An antibody Fv against a carboxymuconolactone decarboxylase-like protein

The starting design is an antibody Fv that sets loops from its heavy chain (HC) and light chain (LC) against helices and loops of an alphaproteobacterial carboxymuconolactone decarboxylase-like domain-containing protein. All structures are modeled, and each binding outcome is predicted from the modeled interface, not measured.

Target: MVDADRAQKGRETFRSVIGRDLPERAPSPFTDAARDFVFAEVWSRPGLDRRSRLWITLSCVAAAGAPTAIRTYLHAALDSGEVTMEELREFVLQFAVFQGFPKAAEIEQALHAVAAERG

Starting Fv: VH: QVQLQQSGAELVKPGASVKLSCKASGYTYTNKYYHWVKQRPGQGLEWIGEIRTQKGKINYNQIFEGKATLTVDKSSTTAYLQLSSLTSEDSAVYYCARDFRALRAFNYWGQGTSVTVSS VL: DIVMTQSPSSLTVTAGEKVTMTCKSSQSLLKKYRNANFLTWYQQIPGQPPKLLIYWADIRESGVPDRFTGSGSGTDFTLTISSVQAEDLAVYYCQNGYSSPYTFGVGTKLELK

Structure prediction before any mutation:
């Protein structure tokens, strides 16, 4: 696979996972890795389906407490057609059991905000 | 790149049924929704409905309920449109399309299948 | 259902002229969480399937010439072709991407003198 093909695959996969076009910005090792490896390779691998990868990613960003990533992937999951709001409510409860209720309360509030934004 | 190959032209009698197919190739791991669109000769586009390839979730335009039935073959990445109780009003070109789900924009279209209902 | 109203129904222009056509929706197509209007423009050359030109009202799809510009917000949208070429002779459709049914306008036909 040539570099141009990998970059294009990364942009297409980012669009399908995140639900918007990859922003144009100055190249950096971080942004290159996100486009050319995270999205072009990891999200595209056949060993786990998109839905499974979304659940893993949601769990990781929630545990990290990264508010921008949490909201981004809550919207992305809903936009994908792979995950429902009802399932995300179950996710918050499951998360609370293994990560604690105080941290899960933050995720519950983020989910409420996402639902309100989406109407 | 995704390509959508539709089944061939159909000449059918009033009152009969017909089943059209749409097979995706070049598909990666993106959105799994198929859309169907009707275009009568010299006229505009009408959205018939959408179907998700996994779990078969379906949304119809209500004007096609009872007329159109959407199904998918999970193993072959093929979607189907069945039209029942055919009349001359069903004579049209039928397109299948795929979207980027988050964009709700149809970026991949099949070549169209002509259905002609004549006595 | 969201009704999409396009005008004019047809345009006849000279090559190189600027063309503007409009699309109005019966309700706002703005989704605040994306800050995006879910309005799509398609080009259909006779005998061919529709082709995606513009999504989210003003974002050109890859490979679409920069002479095509989408604009507008809420309920009022415009497609502009800055300098019409012979290959632009087609019918142009807008589509509601906000909610199902994902309805289309009736189209604007572009003809060259």
């Amino acid at each position: 696979m040539v570099d141009a093909d990998r970059a294009q695959k990364g942009r297409e996969t980012f669009r399908s996972v995140i639900g918007r076009d990859l922003p144009e910005r100055a190249p950096s090792p971080f942004t290159d890795a996100a486009r050319d490896f995270v999205f072009a390779e990891v999200w595209s691998r056949p060993g786990l389906d998109r839905r499974s990868r979304l659940w893993i990613t949601l769990s990781c960003v929630a545990a990290a407490g990264a508010p921008t990533a949490i909201r981004t992937y809550l919207h992305a999951a809903l936009d994908s057609g792979e995950v429902t709001m009802e399932e995300l409510r179950e996710f918050v409860l499951q998360f609370a059991v293994f990560q604690g209720f105080p941290k899960a309360a933050e995720i519950e509030q983020a989910l409420h905000a996402v639902a309100a934004e989406r109407g | 790149q995704v390509q959508l190959q539709q089944s061939g032209a159909e000449l059918v009698k009033p009152g009969a049924s017909v089943k059209l197919s749409c097979k995706a190739s070049g598909y990666t791991y993106t959105n799994k929704y198929y859309h169907w669109v009707k275009q009568r000769p010299g006229q505009g586009l009408e959205w018939i409905g959408e179907i998700r390839t996994q779990k078969g979730k379906i949304n119809y335009n209500q004007i096609f309920e009872g007329k159109a039935t959407l199904t998918v073959d999970k193993s072959s990445t093929t979607a189907y449109l069945q039209l029942s109780s055919l009349t001359s009003e069903d004579s049209a070109v039928y397109y299948c399309a795929r979207d980027f789900r988050a964009l709700r924009a149809f970026n991949y279209w099949g070549q169209g299948t002509s259905v002609t209902v004549s006595s | 259902d969201i009704v999409m109203t396009q005008s004019p129904s047809s345009l006849t222009v000279t090559a190189g002229e600027k063309v503007t056509m409009t699309c109005k929706s019966s309700q706002s197509l703005l989704k605040k969480y994306r800050n995006a209007n879910f309005l799509t423009w398609y080009q259909q050359i006779p005998g061919q399937p529709p082709k995606l030109l513009i999504y989210w009202a003003d974002i050109r799809e890859s490979g679409v010439p920069d002479r095509f510009t989408g604009s507008g917000s809420g309920t009022d949208f415009t497609l502009t072709i800055s300098s019409v070429q012979a290959e632009d002779l087609a019918v142009y459709y807008c589509q509601n991407g906000y909610s199902s049914p994902y309805t289309f306008g009736v189209g604007t036909k572009l003809e060259l003198k």

Numbering runs sequentially along each chain, without an antibody scheme. LC Y33 lies against target H75, D79, E117 and R118 and hydrogen bonds to D79, which also forms a salt bridge with LC R34. Target R15 is surrounded by HC F100, HC L103 and LC Y55, and pairs with LC E61. HC R52 makes a salt bridge with target E82 and a hydrogen bond to the backbone of target G81, while HC Y29 rests on target P46.

The first mutant, LC Y33N in CDR-L1, is predicted to impair binding relative to the starting design, our initial baseline. Asparagine can hydrogen bond, but is probably too short to reach target D79 while covering the helical residues that the tyrosine touches. The mutant has no reliable pose, so this is an inference.

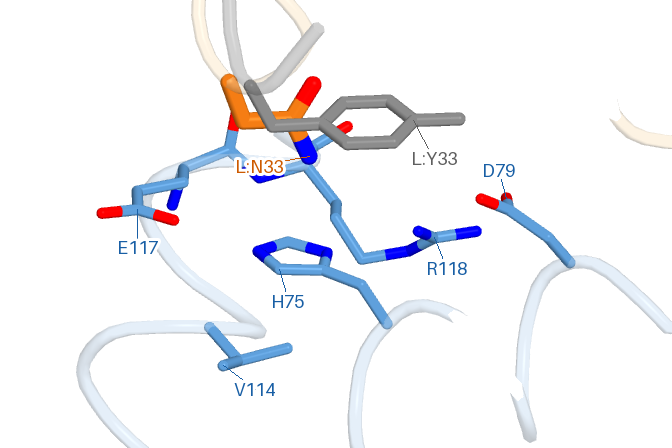
LC Y33N laid onto the baseline pose, with the old side chain gray, the new one orange, and target H75, D79, E117 and R118 blue. Here and below, any dashes link polar atoms that lie close in one sampled model; the text counts only contacts that most of the models share.

With LC Y33F, computed binding goes down. Phenylalanine keeps the ring and gives up only the hydroxyl that bonds to target D79. Its placement is uncertain, but so small a change suggests that the hydrogen bond matters and aromatic packing alone falls short.

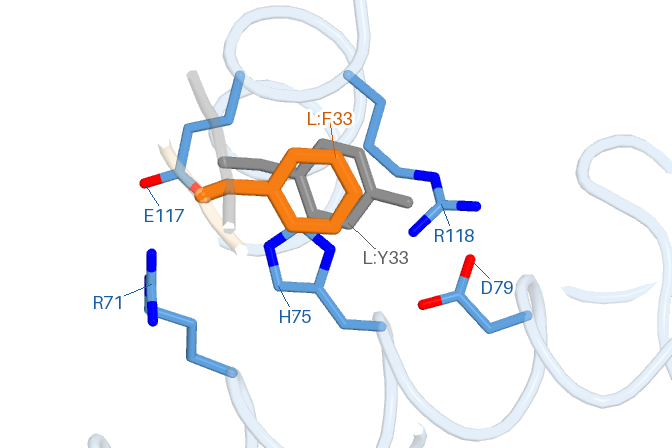
LC Y33F with target R71, H75, D79, E117 and R118.

HC Y29S, in CDR-H1, leaves predicted binding about the same. The tyrosine leans on target P46, whereas serine finds no lasting partner. A ring against proline is often favorable, but here it appears dispensable. The baseline keeps its tyrosine.

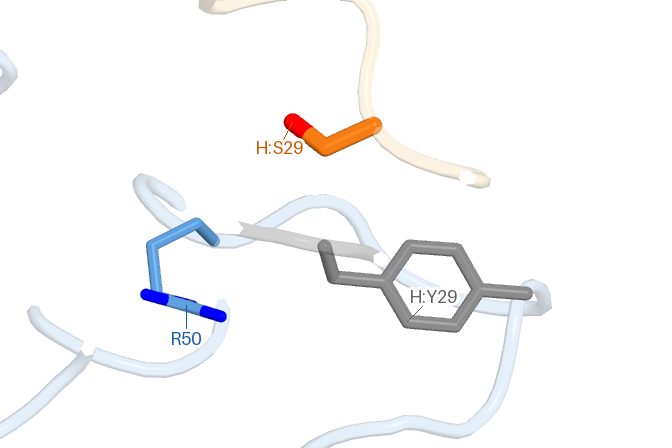
HC Y29S near target R50, with the old binder laid onto the new pose.

LC Y33L lowers computed binding. Leucine is hydrophobic, but has neither the flat face that tyrosine presents to target H75 and R118 nor a donor for target D79. Either loss could contribute, though the model does not settle where leucine sits.

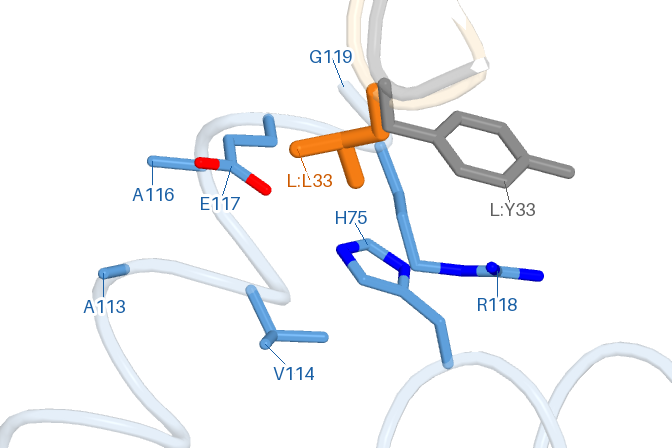
LC Y33L on the baseline pose, with target H75, V114, E117 and R118 among the residues drawn.

LC Y33K is also predicted to impair binding. In principle lysine could pair with target D79 or E117, but no dependable pose supports that. A flexible cation is probably a poor replacement for the ring, particularly beside target R118.

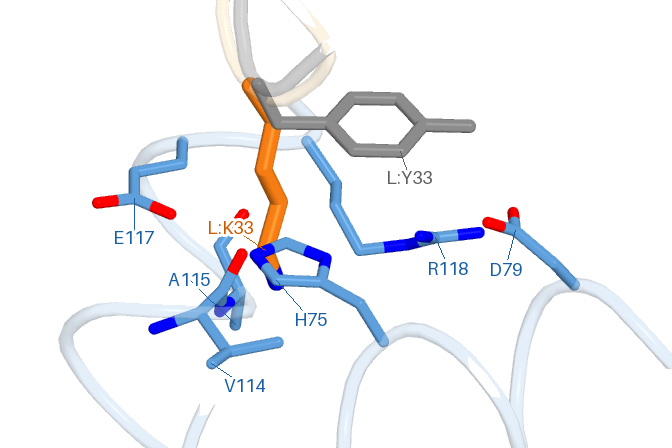
LC Y33K overlaid on the baseline pose near target H75, D79, E117 and R118.

Computed binding falls with LC Y33D. The new contacts are unresolved, but aspartate removes the ring and brings a negative charge toward target D79 and E117, where tyrosine offers a hydrogen bond donor. Lost packing and repulsion are both plausible.

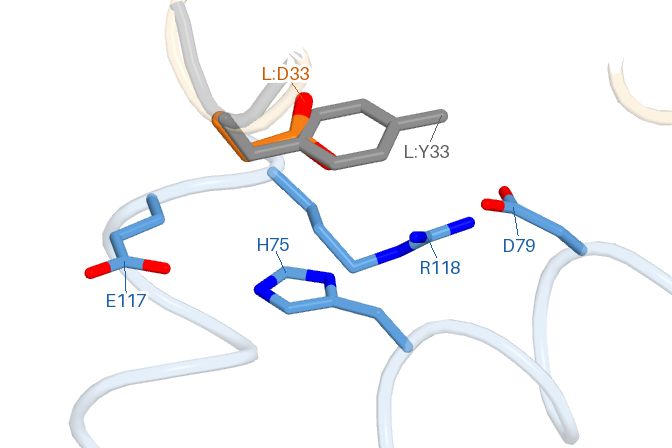
LC Y33D on the baseline pose beside target H75, D79, E117 and R118.

With HC N31T, in CDR-H1, computed binding goes up, and this mutant becomes the baseline. Asparagine only grazes target S80 and threonine holds no consistent target contact, so direct contacts do not explain the gain. The beta-branched side chain may favor a different loop conformation.

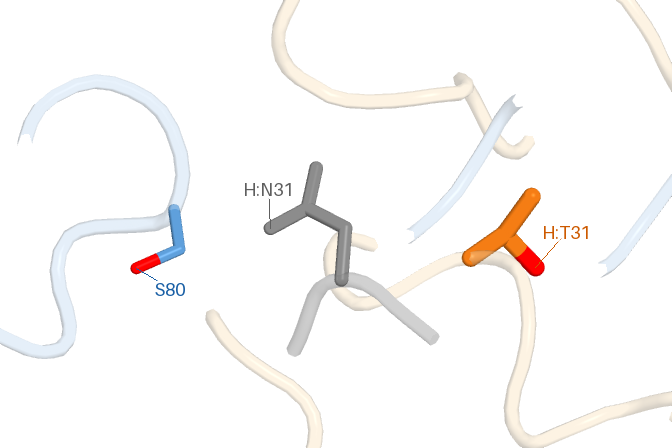
HC N31T with target S80.

On this new baseline, HC Y27K is predicted to impair binding. The CDR-H1 tyrosine lies against target K9 and E12. Lysine might complement the glutamate, but it sacrifices the ring and approaches another lysine. That trade may explain the loss, although the mutant cannot be placed with confidence.

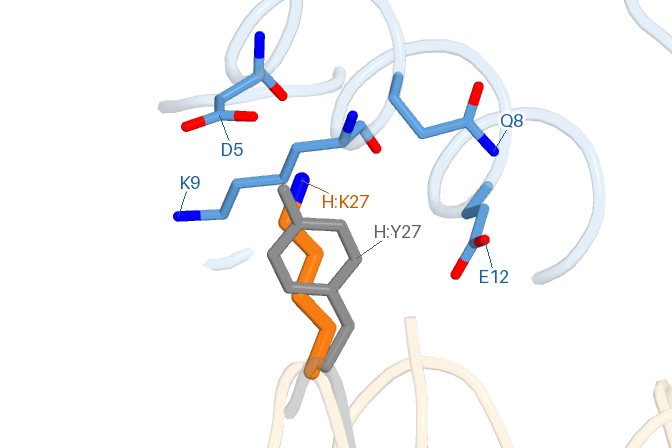
HC Y27K laid onto the baseline pose near target D5, Q8, K9 and E12.

HC R52I, in CDR-H2, sends computed binding sharply down. Arginine forms a salt bridge with target E82, which the shorter, uncharged isoleucine cannot make. No trustworthy pose emerges, but the size of the drop suggests that this charge pair anchors the HC to the target loop.

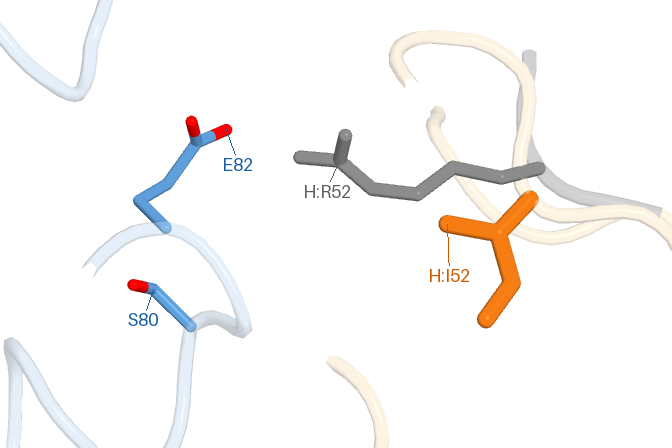
HC R52I on the baseline pose with target S80 and E82.

LC Y33E is predicted to impair binding severely. The tyrosine still packs against its helical patch and bonds to target D79 in this baseline. Glutamate, whose position is uncertain, would probably put a carboxylate close to target D79 and E117, adding repulsion to the loss of the ring.

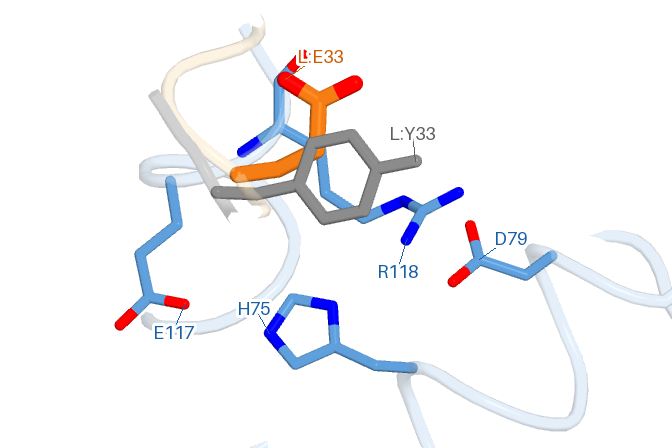
LC Y33E overlaid on the baseline pose among target H75, D79, E117 and R118.

The framework substitution LC Y55R causes a large fall in computed binding. Tyrosine hydrogen bonds to target D21. Arginine could in theory pair with that aspartate, but the model finds no convincing arrangement. Its different geometry, or a positive charge near target R15, may be responsible.

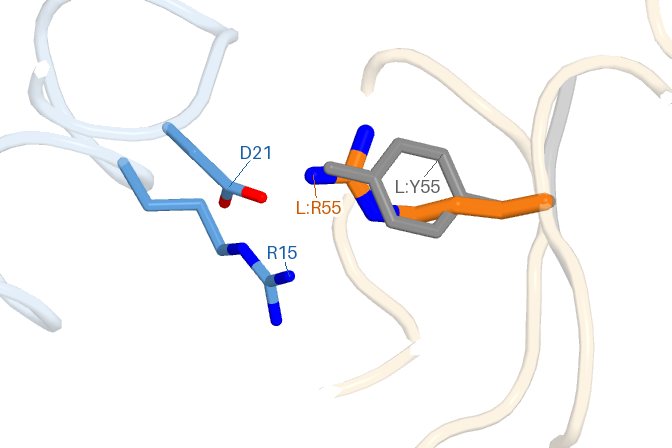
LC Y55R on the baseline pose with target R15 and D21.

For LC Y33S, computed binding drops steeply. Serine retains a hydroxyl, but holds it much closer to the backbone, probably out of reach of target D79. Its contacts are undetermined. Taken with the phenylalanine result, this suggests that the site needs both the ring and the hydroxyl at its tip.

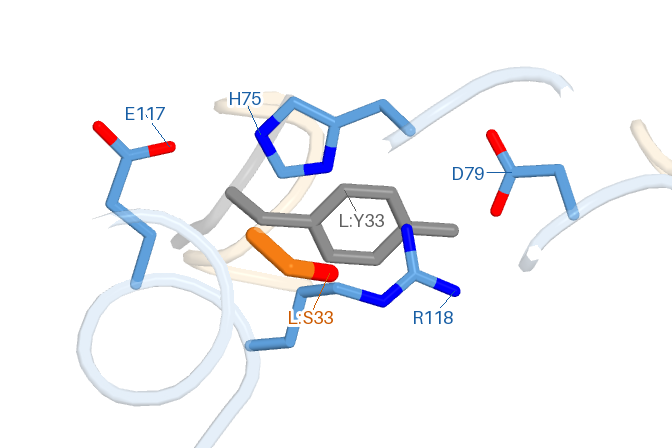
LC Y33S laid onto the baseline pose beside target H75, D79, E117 and R118.

HC Y108H, in CDR-H3, is predicted to impair binding. The tyrosine only brushes target E12, and the histidine mutant has no well-defined pose, so the contacts offer little explanation. The larger ring may help support the loop from within the antibody.

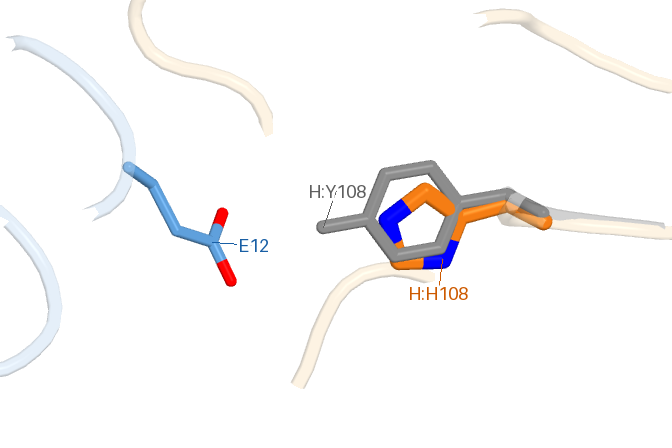
HC Y108H on the baseline pose near target E12.

Computed binding goes down with HC T30K. This CDR-H1 threonine sits against target E12 and S16, with a backbone hydrogen bond to S16. Lysine is not reliably placed, but its length may disturb that close approach and outweigh any attraction to the glutamate.

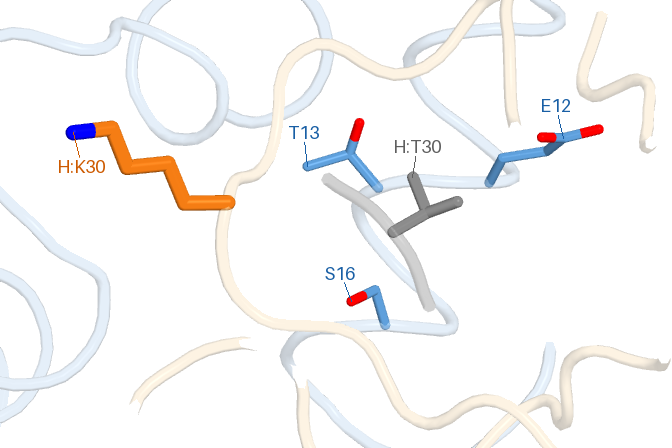
HC T30K overlaid on the baseline pose with target E12, T13 and S16.

HC F100W, in CDR-H3, lowers predicted binding. Phenylalanine lies along the target helix at E12, R15 and S16. The larger indole may be hard to accommodate there, though its own contacts remain unclear.

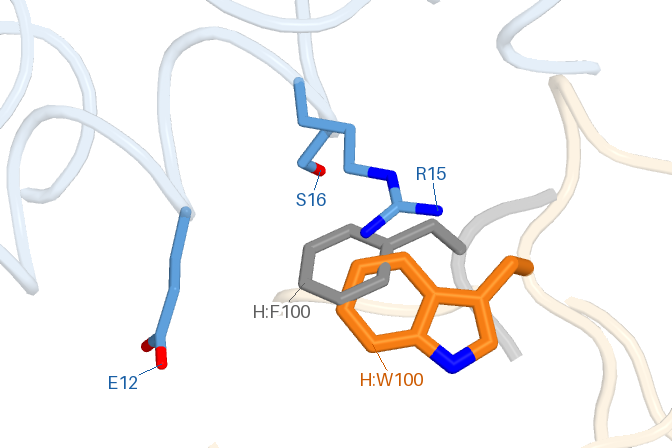
HC F100W with target E12, R15 and S16.

HC F100D is predicted to improve binding greatly, and it joins HC N31T in the baseline. Aspartate trades the ring's packing against target E12, R15 and S16 for a hydrogen bond to S16, and the Fv shifts. HC Y29 gains a backbone-to-backbone hydrogen bond with target R50, HC T30 settles against that arginine, and HC T31 gains a backbone hydrogen bond to target E82. In exchange, HC A102 leaves target G19 and D79, and LC R34 loses its bond to the backbone of target I18. Since tryptophan fares worse than phenylalanine, a small polar residue may allow a seating that rings obstruct, with much of the benefit arising in CDR-H1.

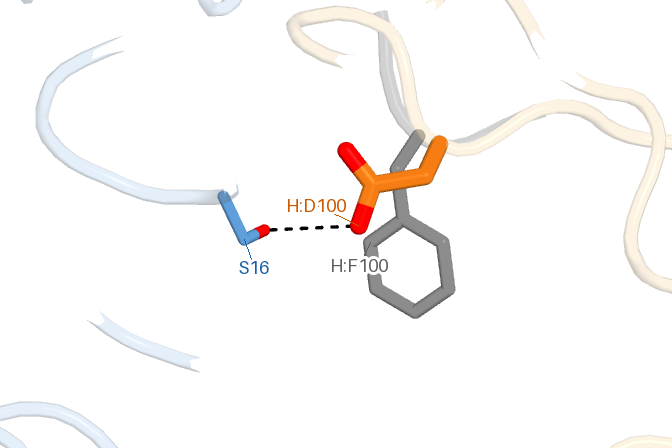
HC F100D with target S16, the old binder laid onto the new pose.

The best design is HC N31T+F100D, with computed binding far above the start and a moderately confident predicted interface.

Final Fv: VH: QVQLQQSGAELVKPGASVKLSCKASGYTYTTKYYHWVKQRPGQGLEWIGEIRTQKGKINYNQIFEGKATLTVDKSSTTAYLQLSSLTSEDSAVYYCARDDRALRAFNYWGQGTSVTVSS VL: DIVMTQSPSSLTVTAGEKVTMTCKSSQSLLKKYRNANFLTWYQQIPGQPPKLLIYWADIRESGVPDRFTGSGSGTDFTLTISSVQAEDLAVYYCQNGYSSPYTFGVGTKLELK

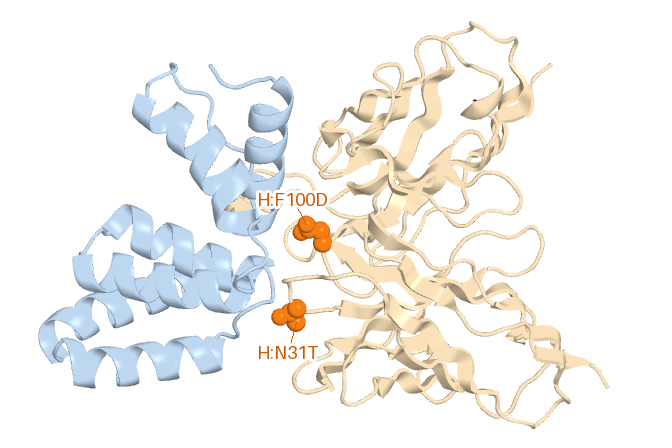
The whole final complex, with the target pale blue, the binder pale orange, and the side chains of HC N31T+F100D as orange spheres.

The predictions favor a binder that meets this target's acidic residues with well-placed donors and cations. The clearest preferences are tyrosine at LC 33, for target D79 and the helical surface around it, arginine at HC 52, facing the target G81 and E82 loop, and tyrosine at LC 55. Exact partners depend on the pose: in the final model, HC R52 bonds to the backbones of target G81 and E82, and LC Y55 to target R15.

They also favor a small polar side chain at HC 100, where aspartate bonds to target S16, and threonine at HC 31, which ends up bonded to target E82. HC Y27, T30 and Y108 are best retained, and HC 29 tolerates serine, though these positions are tested only before HC F100D shifts the pose. The things to avoid are extra bulk at HC 100, a hydrophobic replacement for HC R52, and trading an interface tyrosine for a charged residue simply because an opposite charge lies nearby.